# Mutating a minibinder against a helicase-associated domain

The target is the helicase-associated domain-containing protein of Fragilariopsis cylindrus CCMP1102.

Target sequence: MQWGKMFQKLVAYKEKHKNTMVPSQYEEDPKLGRWVSTQRNFFKKNELPKERLDQLNSIGFVWRVRKKSKNVKWDDMFQKLVAYKKAYKHTLVPNQHKEDPKFGRWVSAQRQNFRKNGSFSLLVQAMKCHPCSNKKDKLLKERLDKLDSIGFV

Starting binder: SPSSRAIVYRLLKRFLLSDDDAEDDEDDDEIFAKKLDELRKAGGVDAQEFLQLIDEVFEKEFDEEEEAAKKAQ

Modelled complex:
């Protein structure tokens, strides 16, 4: 056996990023992200062979990586939208964005929610005048402010 | 059994190498681990065999990518 092909990819990741904190949803190489997730799963169950455990430890493999929260995923997509606005001077991202279909679908979902809730815009104005009472309301306000700041339609 | 192993391999390949569409709805490593465990249980394979099948899925995918790159030359 050599499972070494995926291990070689992990070593390359470490050389590029100076860590082994490969995200489970790694866009540059999603297969590497999934492979790393399988190794971490077997480690948690104490089912990894000693040789594999030793090899991964020898390069400082990080066994516990905090999961990417929904907030981080939203912020990642928002940054893509900001870049799109900067390049095209509008936020009318196609539903079927050829280069990044996930981004196109995300924008479509945000637009649908934004348009469906006409009172949502009024709620944002009202919330600007009132203190946020909990984390959920604070997060909602923050996201609405970000979309509003770039003229999202 | 050999046919059981082949079925598990095909299901693993689909699960591990599928596109990102499911990830938009599933952003929790815990959910990934749960689905992986369910697949192993349904296939009736022990931990060592399951890990070997996972290795084979990724090794074959890597080899196919290399062959595709050579063909494109």
């Amino acid at each position: 056996m050599q499972w070494g092909k995926m291990f070689q990819k992990l070593v390359a990741y470490k050389e590029k990023h100076k860590n082994t904190m490969v995200p489970s949803q790694y866009e540059e190489d999603p297969k590497l992200g999934r492979w790393v997730s399988t190794q971490r799963n077997f480690f948690k169950k104490n089912e990894l062979p000693k040789e594999r455990l030793d090899q991964l430890n020898s390069i400082g493999f990080v066994w516990r990586v905090r999961k990417k929260s929904k907030n981080v995923k939203w912020d990642d997509m928002f940054q893509k939208l900001v870049a799109y606005k900067k390049a095209y001077k509008h936020t009318l991202v196609p539903n079927q964005h050829k280069e990044d279909p996930k981004f196109g679908r995300w924008v479509s979902a945000q637009r649908q929610n934004f348009r469906k809730n006409g009172s949502f815009s009024l709620l944002v104005q009202a919330m600007k005048c009132h203190p946020c009472s909990n984390k959920k309301d604070k997060l909602l306000k923050e996201r609405l402010d970000k979309l509003d700041s770039i003229g999202f339609v | 059994s050999p046919s059981s192993r082949a079925i598990v391999y095909r299901l693993l390949k689909r699960f591990l190498l599928s596109d990102d569409d499911a990830e938009d709805d599933e952003d929790d490593d815990e959910i990934f681990a749960k689905k992986l465990d369910e697949l192993r249980k349904a296939g009736g394979v022990d931990a060592q065999e399951f890990l070997q099948l996972i290795d084979e899925v990724f090794e074959k995918e890597f080899d196919e990518e290399e062959e595709a790159a050579k063909k494109a030359q």

Every structure and binding effect here is computed rather than measured.

## D29E

Q: Is D29E predicted to be affinity-enhancing, affinity-reducing or affinity-neutral?

A: About neutral, as modelled, so the starting design remains the current lead. In binder helix 2, D29 hydrogen-bonds to target S24 and rests against target K67. The longer glutamate keeps that bond and reaches target S37, but leaves K67. The trade seems to even out.

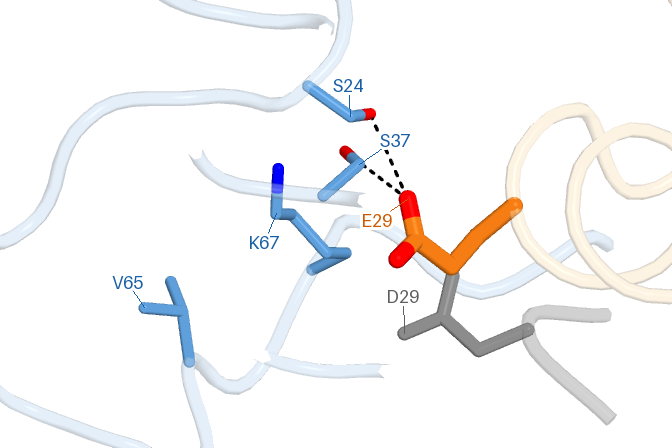
D29E beside target S24, S37 and K67, with the old side chain gray, the new one orange and target residues blue. Throughout, dashed lines are the polar contacts of just the one model drawn; some don't hold up in repeat predictions, and the text doesn't count them.

## A33N

Q: Does the A33N mutant bind less or more avidly than the current lead?

A: About equally avidly, by prediction, and it is not kept. In helix 2, A33 only grazes target N41. Asparagine lies against N41 and hydrogen-bonds to target S37, while binder D29 shifts its hydrogen bond from target S24 to S37. New polar contacts may merely repay the cost of shedding water.

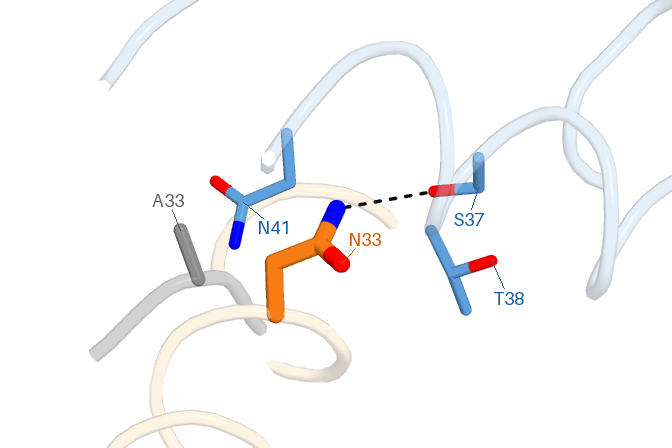
A33N with target S37, T38 and N41.

## D24W/A33H/I54M/E61Q

Q: Is D24W/A33H/I54M/E61Q a gain or a loss for binding, in your view?

A: A large predicted loss. In the current lead, loop residue D24 forms a salt bridge with target K102, and A33 brushes target N41. In helix 3, I54 sits against target T38 and F42, and E61 pairs with target K31. The mutant cannot be placed reliably, and no single mutation can be blamed.

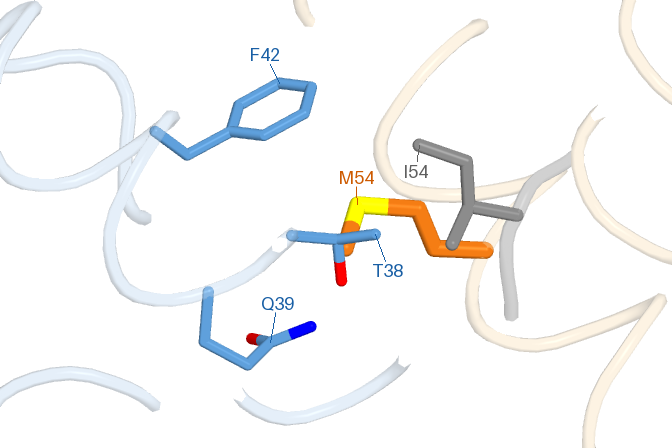
I54M laid onto the earlier pose, near target T38, Q39 and F42.

## R40L

Q: Would R40L help or hurt the interaction?

A: Hurt, badly, in the prediction. R40 in helix 2 forms a salt bridge with target E47, although it also lies near the like charge of target K45. With leucine, no dependable binding arrangement emerges. This charged patch may suit a long polar side chain, but the contacts alone do not explain so large a drop.

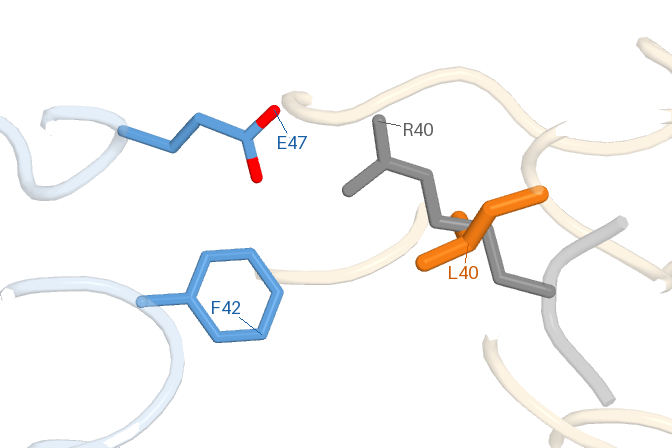
R40L laid onto the earlier pose, near target F42 and E47.

## E23K/L36S

Q: How does E23K/L36S compare with the current lead in affinity?

A: It is predicted to fall short. Loop residue E23 has no stable partner, and lysine only skims target Q25. In helix 2, L36 leans on target T38, whereas serine just reaches target N41. Lost nonpolar packing is a plausible cause, though neither mutation is tested alone.

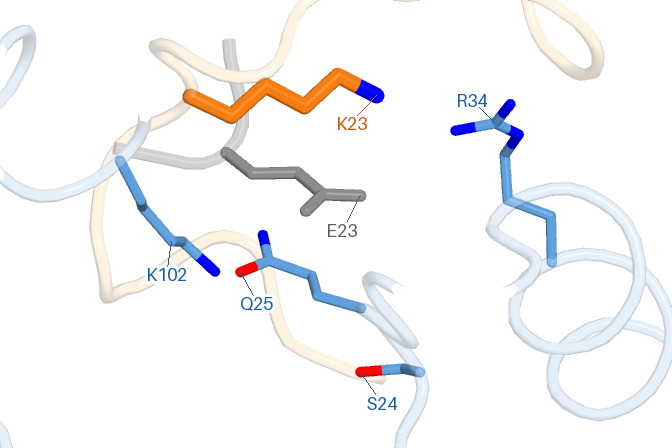
E23K with target S24, Q25, R34 and K102.

## D28Y/A33I/D37S/E59F

Q: Is D28Y/A33I/D37S/E59F expected to increase affinity?

A: No; a decrease is expected. In helix 2, Y28 gains packing against target S24 and Q25, and I33 against target S37 and N41. However, D37S gives up a hydrogen bond to target N41 and a salt bridge with K45. In helix 3, E59F leaves target W3 and K5 for Q2. The added packing apparently fails to cover these losses.

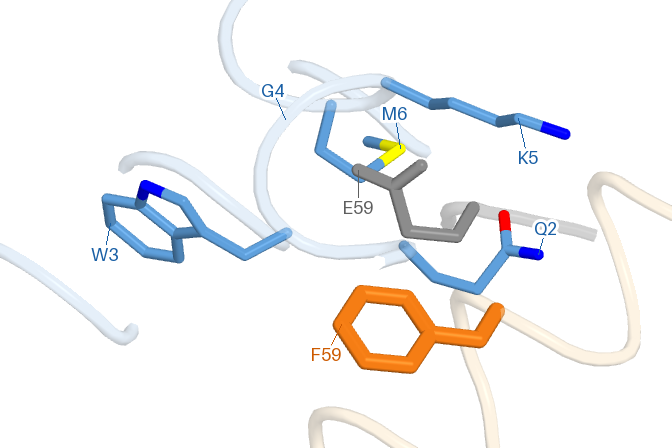
E59F with target Q2, W3 and K5.

## F62M

Q: How would you categorise F62M: affinity-enhancing, affinity-reducing or affinity-neutral?

A: Affinity-enhancing, as computed, and it becomes the current lead. F62 in helix 3 contacts target K5 and K9; methionine keeps these and adds target M6. Its flexible chain may fit this surface better than a rigid ring. Elsewhere, binder D29 gains a salt bridge with target K67, and binder E65 meets target K31.

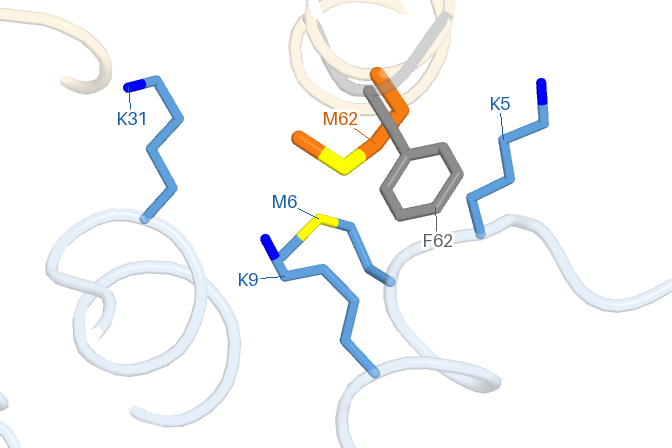
F62M with target K5, M6, K9 and K31, the old binder laid onto the new pose.

## D20I

Q: May I ask whether D20I binds less or more avidly than the current lead?

A: More avidly, by prediction, so D20I joins F62M. Loop residue D20 has no lasting target contact, and isoleucine only brushes target Q25. Removing a charge from this very acidic loop might help, but so faint a contact does not explain the gain.

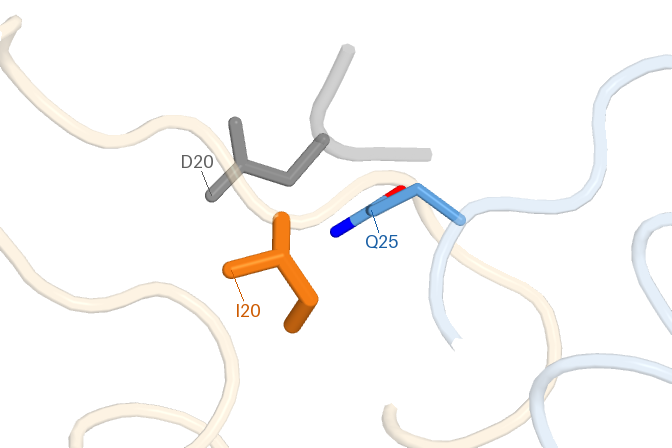
D20I with target Q25.

## F32Y

Q: Would you call F32Y a gain or a loss for binding?

A: Seemingly a loss, as modelled. F32 in helix 2 lies against target S37 and T38. Tyrosine stays against S37 and hydrogen-bonds to T38 and the backbone of target R34. Meanwhile, binder D27 loses its salt bridge with target K67, and binder L36 leaves target N41. Accommodating the hydroxyl may cost more than its bonds return.

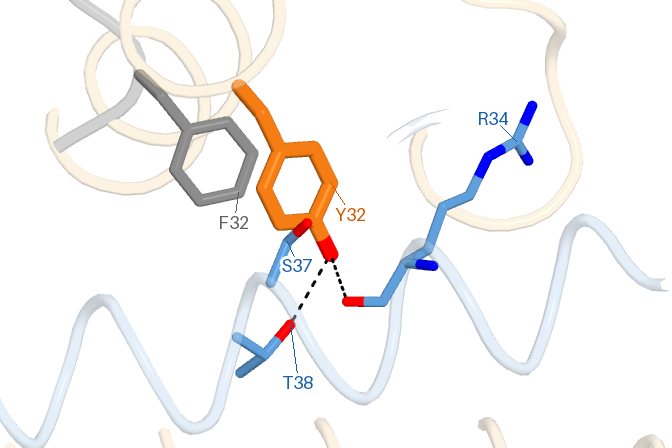
F32Y with target R34, S37 and T38.

## A47N/I54A

Q: Would A47N/I54A help or hurt the interaction?

A: It is predicted to hurt. In helix 3, A47 touches target E47; asparagine adds contact with target F42 and a hydrogen bond to K45. But I54A withdraws from target F42 and scarcely reaches T38, and binder F58 loses target K31. A gap left by the smaller alanine is a reasonable suspect, though the pair cannot establish that.

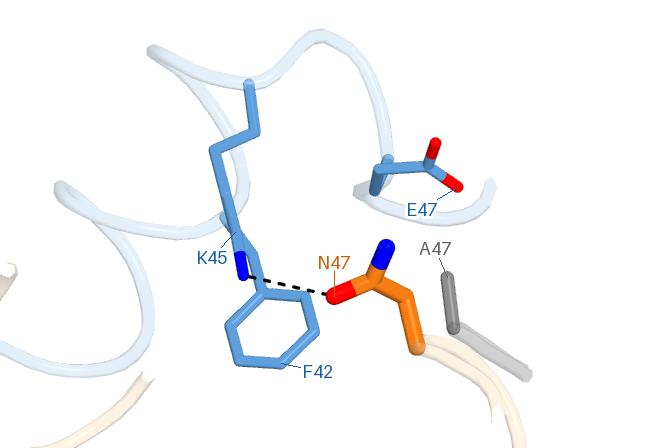
A47N with target F42, K45 and E47.

## D29E/A33N/A47N/E61L

Q: How does the affinity of D29E/A33N/A47N/E61L compare with that of the current lead?

A: It outperforms it in the prediction, and all four mutations are carried forward. Binder E29 keeps the salt bridge with target K67 and hydrogen-bonds to target S37 instead of S24. Binder N33 bonds to the S37 backbone and lies against target N41, while binder N47 again engages target F42, K45 and E47. L61 still touches target K31, without glutamate's salt bridge.

D29E and A33N are each about neutral in the starting design, and E61L is never tested alone, so the credit belongs to the set. Binder R40 also loses its bridge to target E47, suggesting that this bridge alone does not account for the R40L result.

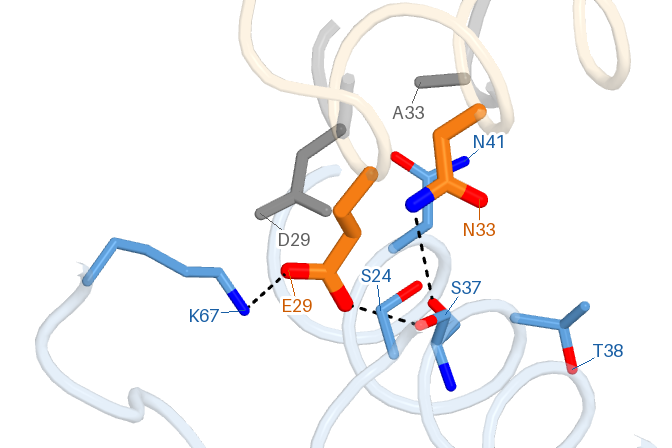
D29E/A33N with target S24, S37, N41 and K67.

## I54E

Q: Is I54E expected to increase affinity?

A: No; a decrease is expected. Binder I54 spans target T38 and F42. Glutamate hydrogen-bonds to T38 but abandons F42, while binder L36 leaves T38 and binder D37 loses its bond to target N41. Placing a charge beside this aromatic surface probably costs more than a hydrogen bond recovers.

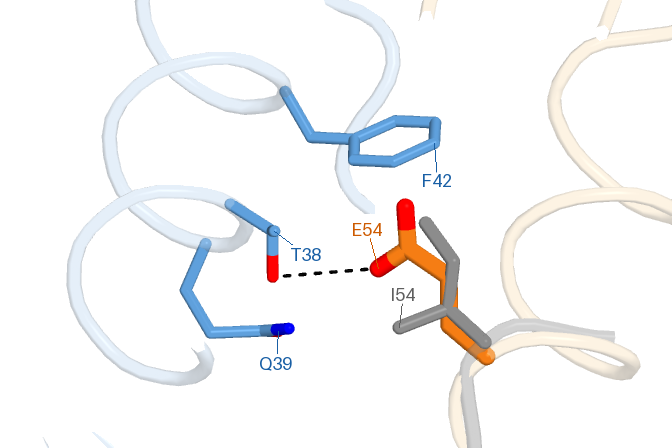
I54E with target T38, Q39 and F42.

## D19Q

Q: Is D19Q affinity-enhancing, affinity-reducing or affinity-neutral?

A: Roughly neutral, by prediction, and it is not kept. Loop residue D19 grazes target R105, whereas glutamine hydrogen-bonds to target R34. Binder E23 gains a salt bridge with R105, but binder L17 leaves target K31 and binder N33 loses its bond to target S37. Gains and losses appear to cancel.

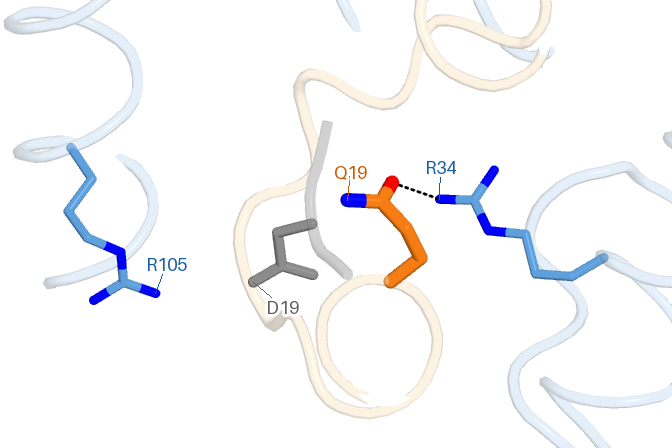
D19Q with target R34 and R105.

## N33F/I54F

Q: Does N33F/I54F bind less or more avidly than the current lead?

A: Far less avidly, as computed. Binder F33 spreads over target S37, T38 and N41 but loses asparagine's bond to the S37 backbone. Binder F54 keeps target T38 and loses F42, and binder D28 parts from target Q25 and R34. Bulky rings converging on T38 may crowd the interface, though their separate effects are unknown.

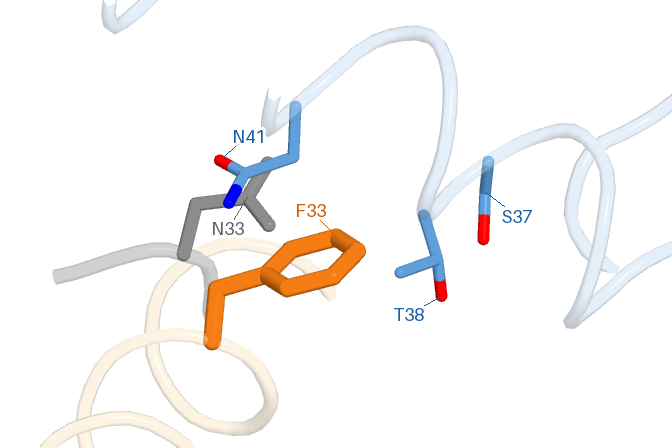
N33F with target S37, T38 and N41.

## D28N/E59A

Q: Is D28N/E59A a gain or a loss for binding?

A: A predicted gain, and it becomes the current lead. Binder N28 stays against target Q25 and replaces aspartate's salt bridge to target R34 with a hydrogen bond. E59A gives up packing and a backbone hydrogen bond at target K5, leaving a faint touch on Q2. These contacts do not explain the improvement, although trimming the binder's abundant negative charge may contribute.

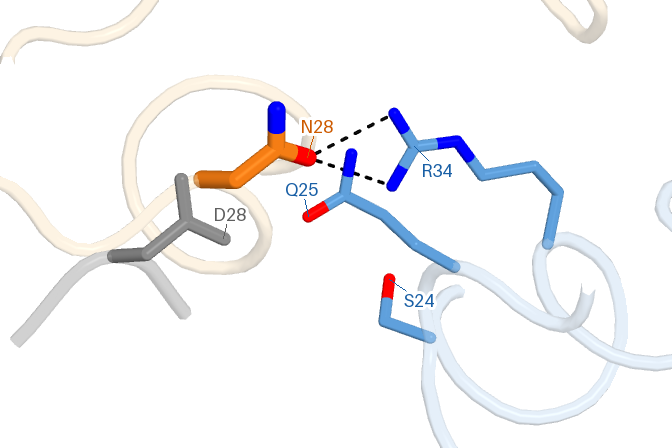
D28N with target S24, Q25 and R34.

## E29N/E66Q

Q: Would E29N/E66Q help or hurt the interaction?

A: Hurt, according to the prediction. E29N exchanges contacts with target S24, S37 and K67 for packing against target V65. In helix 3, E66Q loses a salt bridge with target K5. The binder shifts, and its L17 comes away from target P30, K31 and R34. These glutamates face target lysines, so either or both may help hold the binder in place.

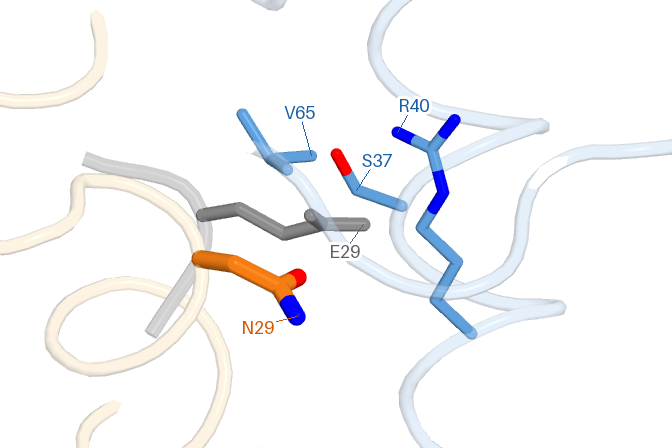
E29N with target S37, R40 and V65, the old binder laid onto the new pose.

## E29T/Q48R/F58Y/A59H

Q: How does E29T/Q48R/F58Y/A59H compare with the current lead in affinity?

A: It is predicted to fall far short. In the current lead, E29 pairs with target K67, Q48 bonds to the backbone of target E47, F58 nestles among target M6, K31, R34 and W35, and A59 skims target Q2. The mutant yields no trustworthy complex. Losing E29's charge or adding a hydroxyl to F58 could be costly, but neither is isolated.

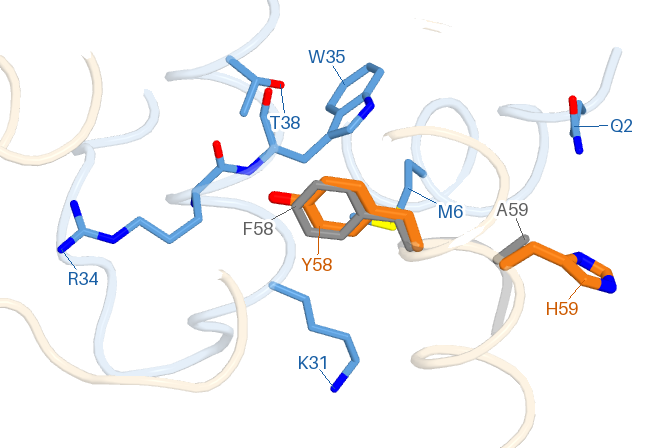
F58Y/A59H laid onto the earlier pose, near target Q2, M6, K31, R34 and W35.

## What this target wants from a binder

The best design carries D20I/D28N/D29E/A33N/A47N/E59A/E61L/F62M. It is predicted to bind far better than the start, with a confidently modelled interface.

Final binder: SPSSRAIVYRLLKRFLLSDIDAEDDEDNEEIFNKKLDELRKAGGVDNQEFLQLIDEVFAKLMDEEEEAAKKAQ

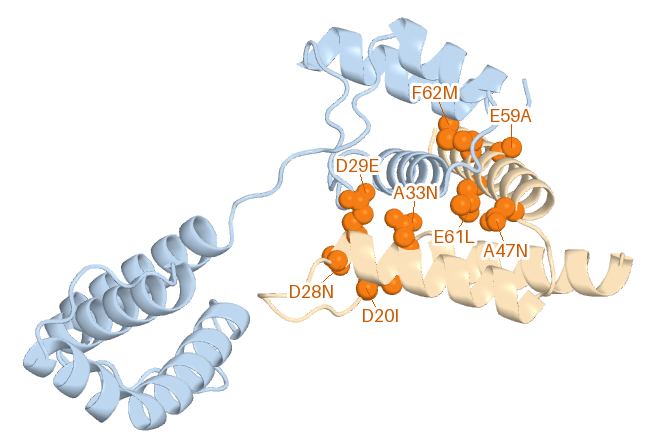
The final complex, with the target pale blue, the binder pale orange and side chains that differ from the start as orange spheres.

The predictions favor a nonpolar centre: binder F32, L36, F50, L51 and I54 over target T38 and F42, and binder F58 against target M6 and W35. Nearby, flexible methionine is preferred to phenylalanine at binder position 62, and binder L17 and L61 lie against target K31.

Around that centre, they favor acids facing target bases: binder D27 and E29 with target K67, D37 with K45, D55 with R52, E65 with K31, and D63 and E66 with K5. Asparagines at binder positions 28, 33 and 47 and alanine at 59 are favored within combinations, and isoleucine is preferred to the unpartnered aspartate at 20.

They disfavor a hydroxyl on binder F32, leucine in place of binder R40, and glutamate at binder position 54. Every mutant that replaces I54 fares worse, although only I54E does so alone. An extra hydrogen bond does not by itself promise better predicted binding, particularly when it disturbs the packing around target T38 and F42.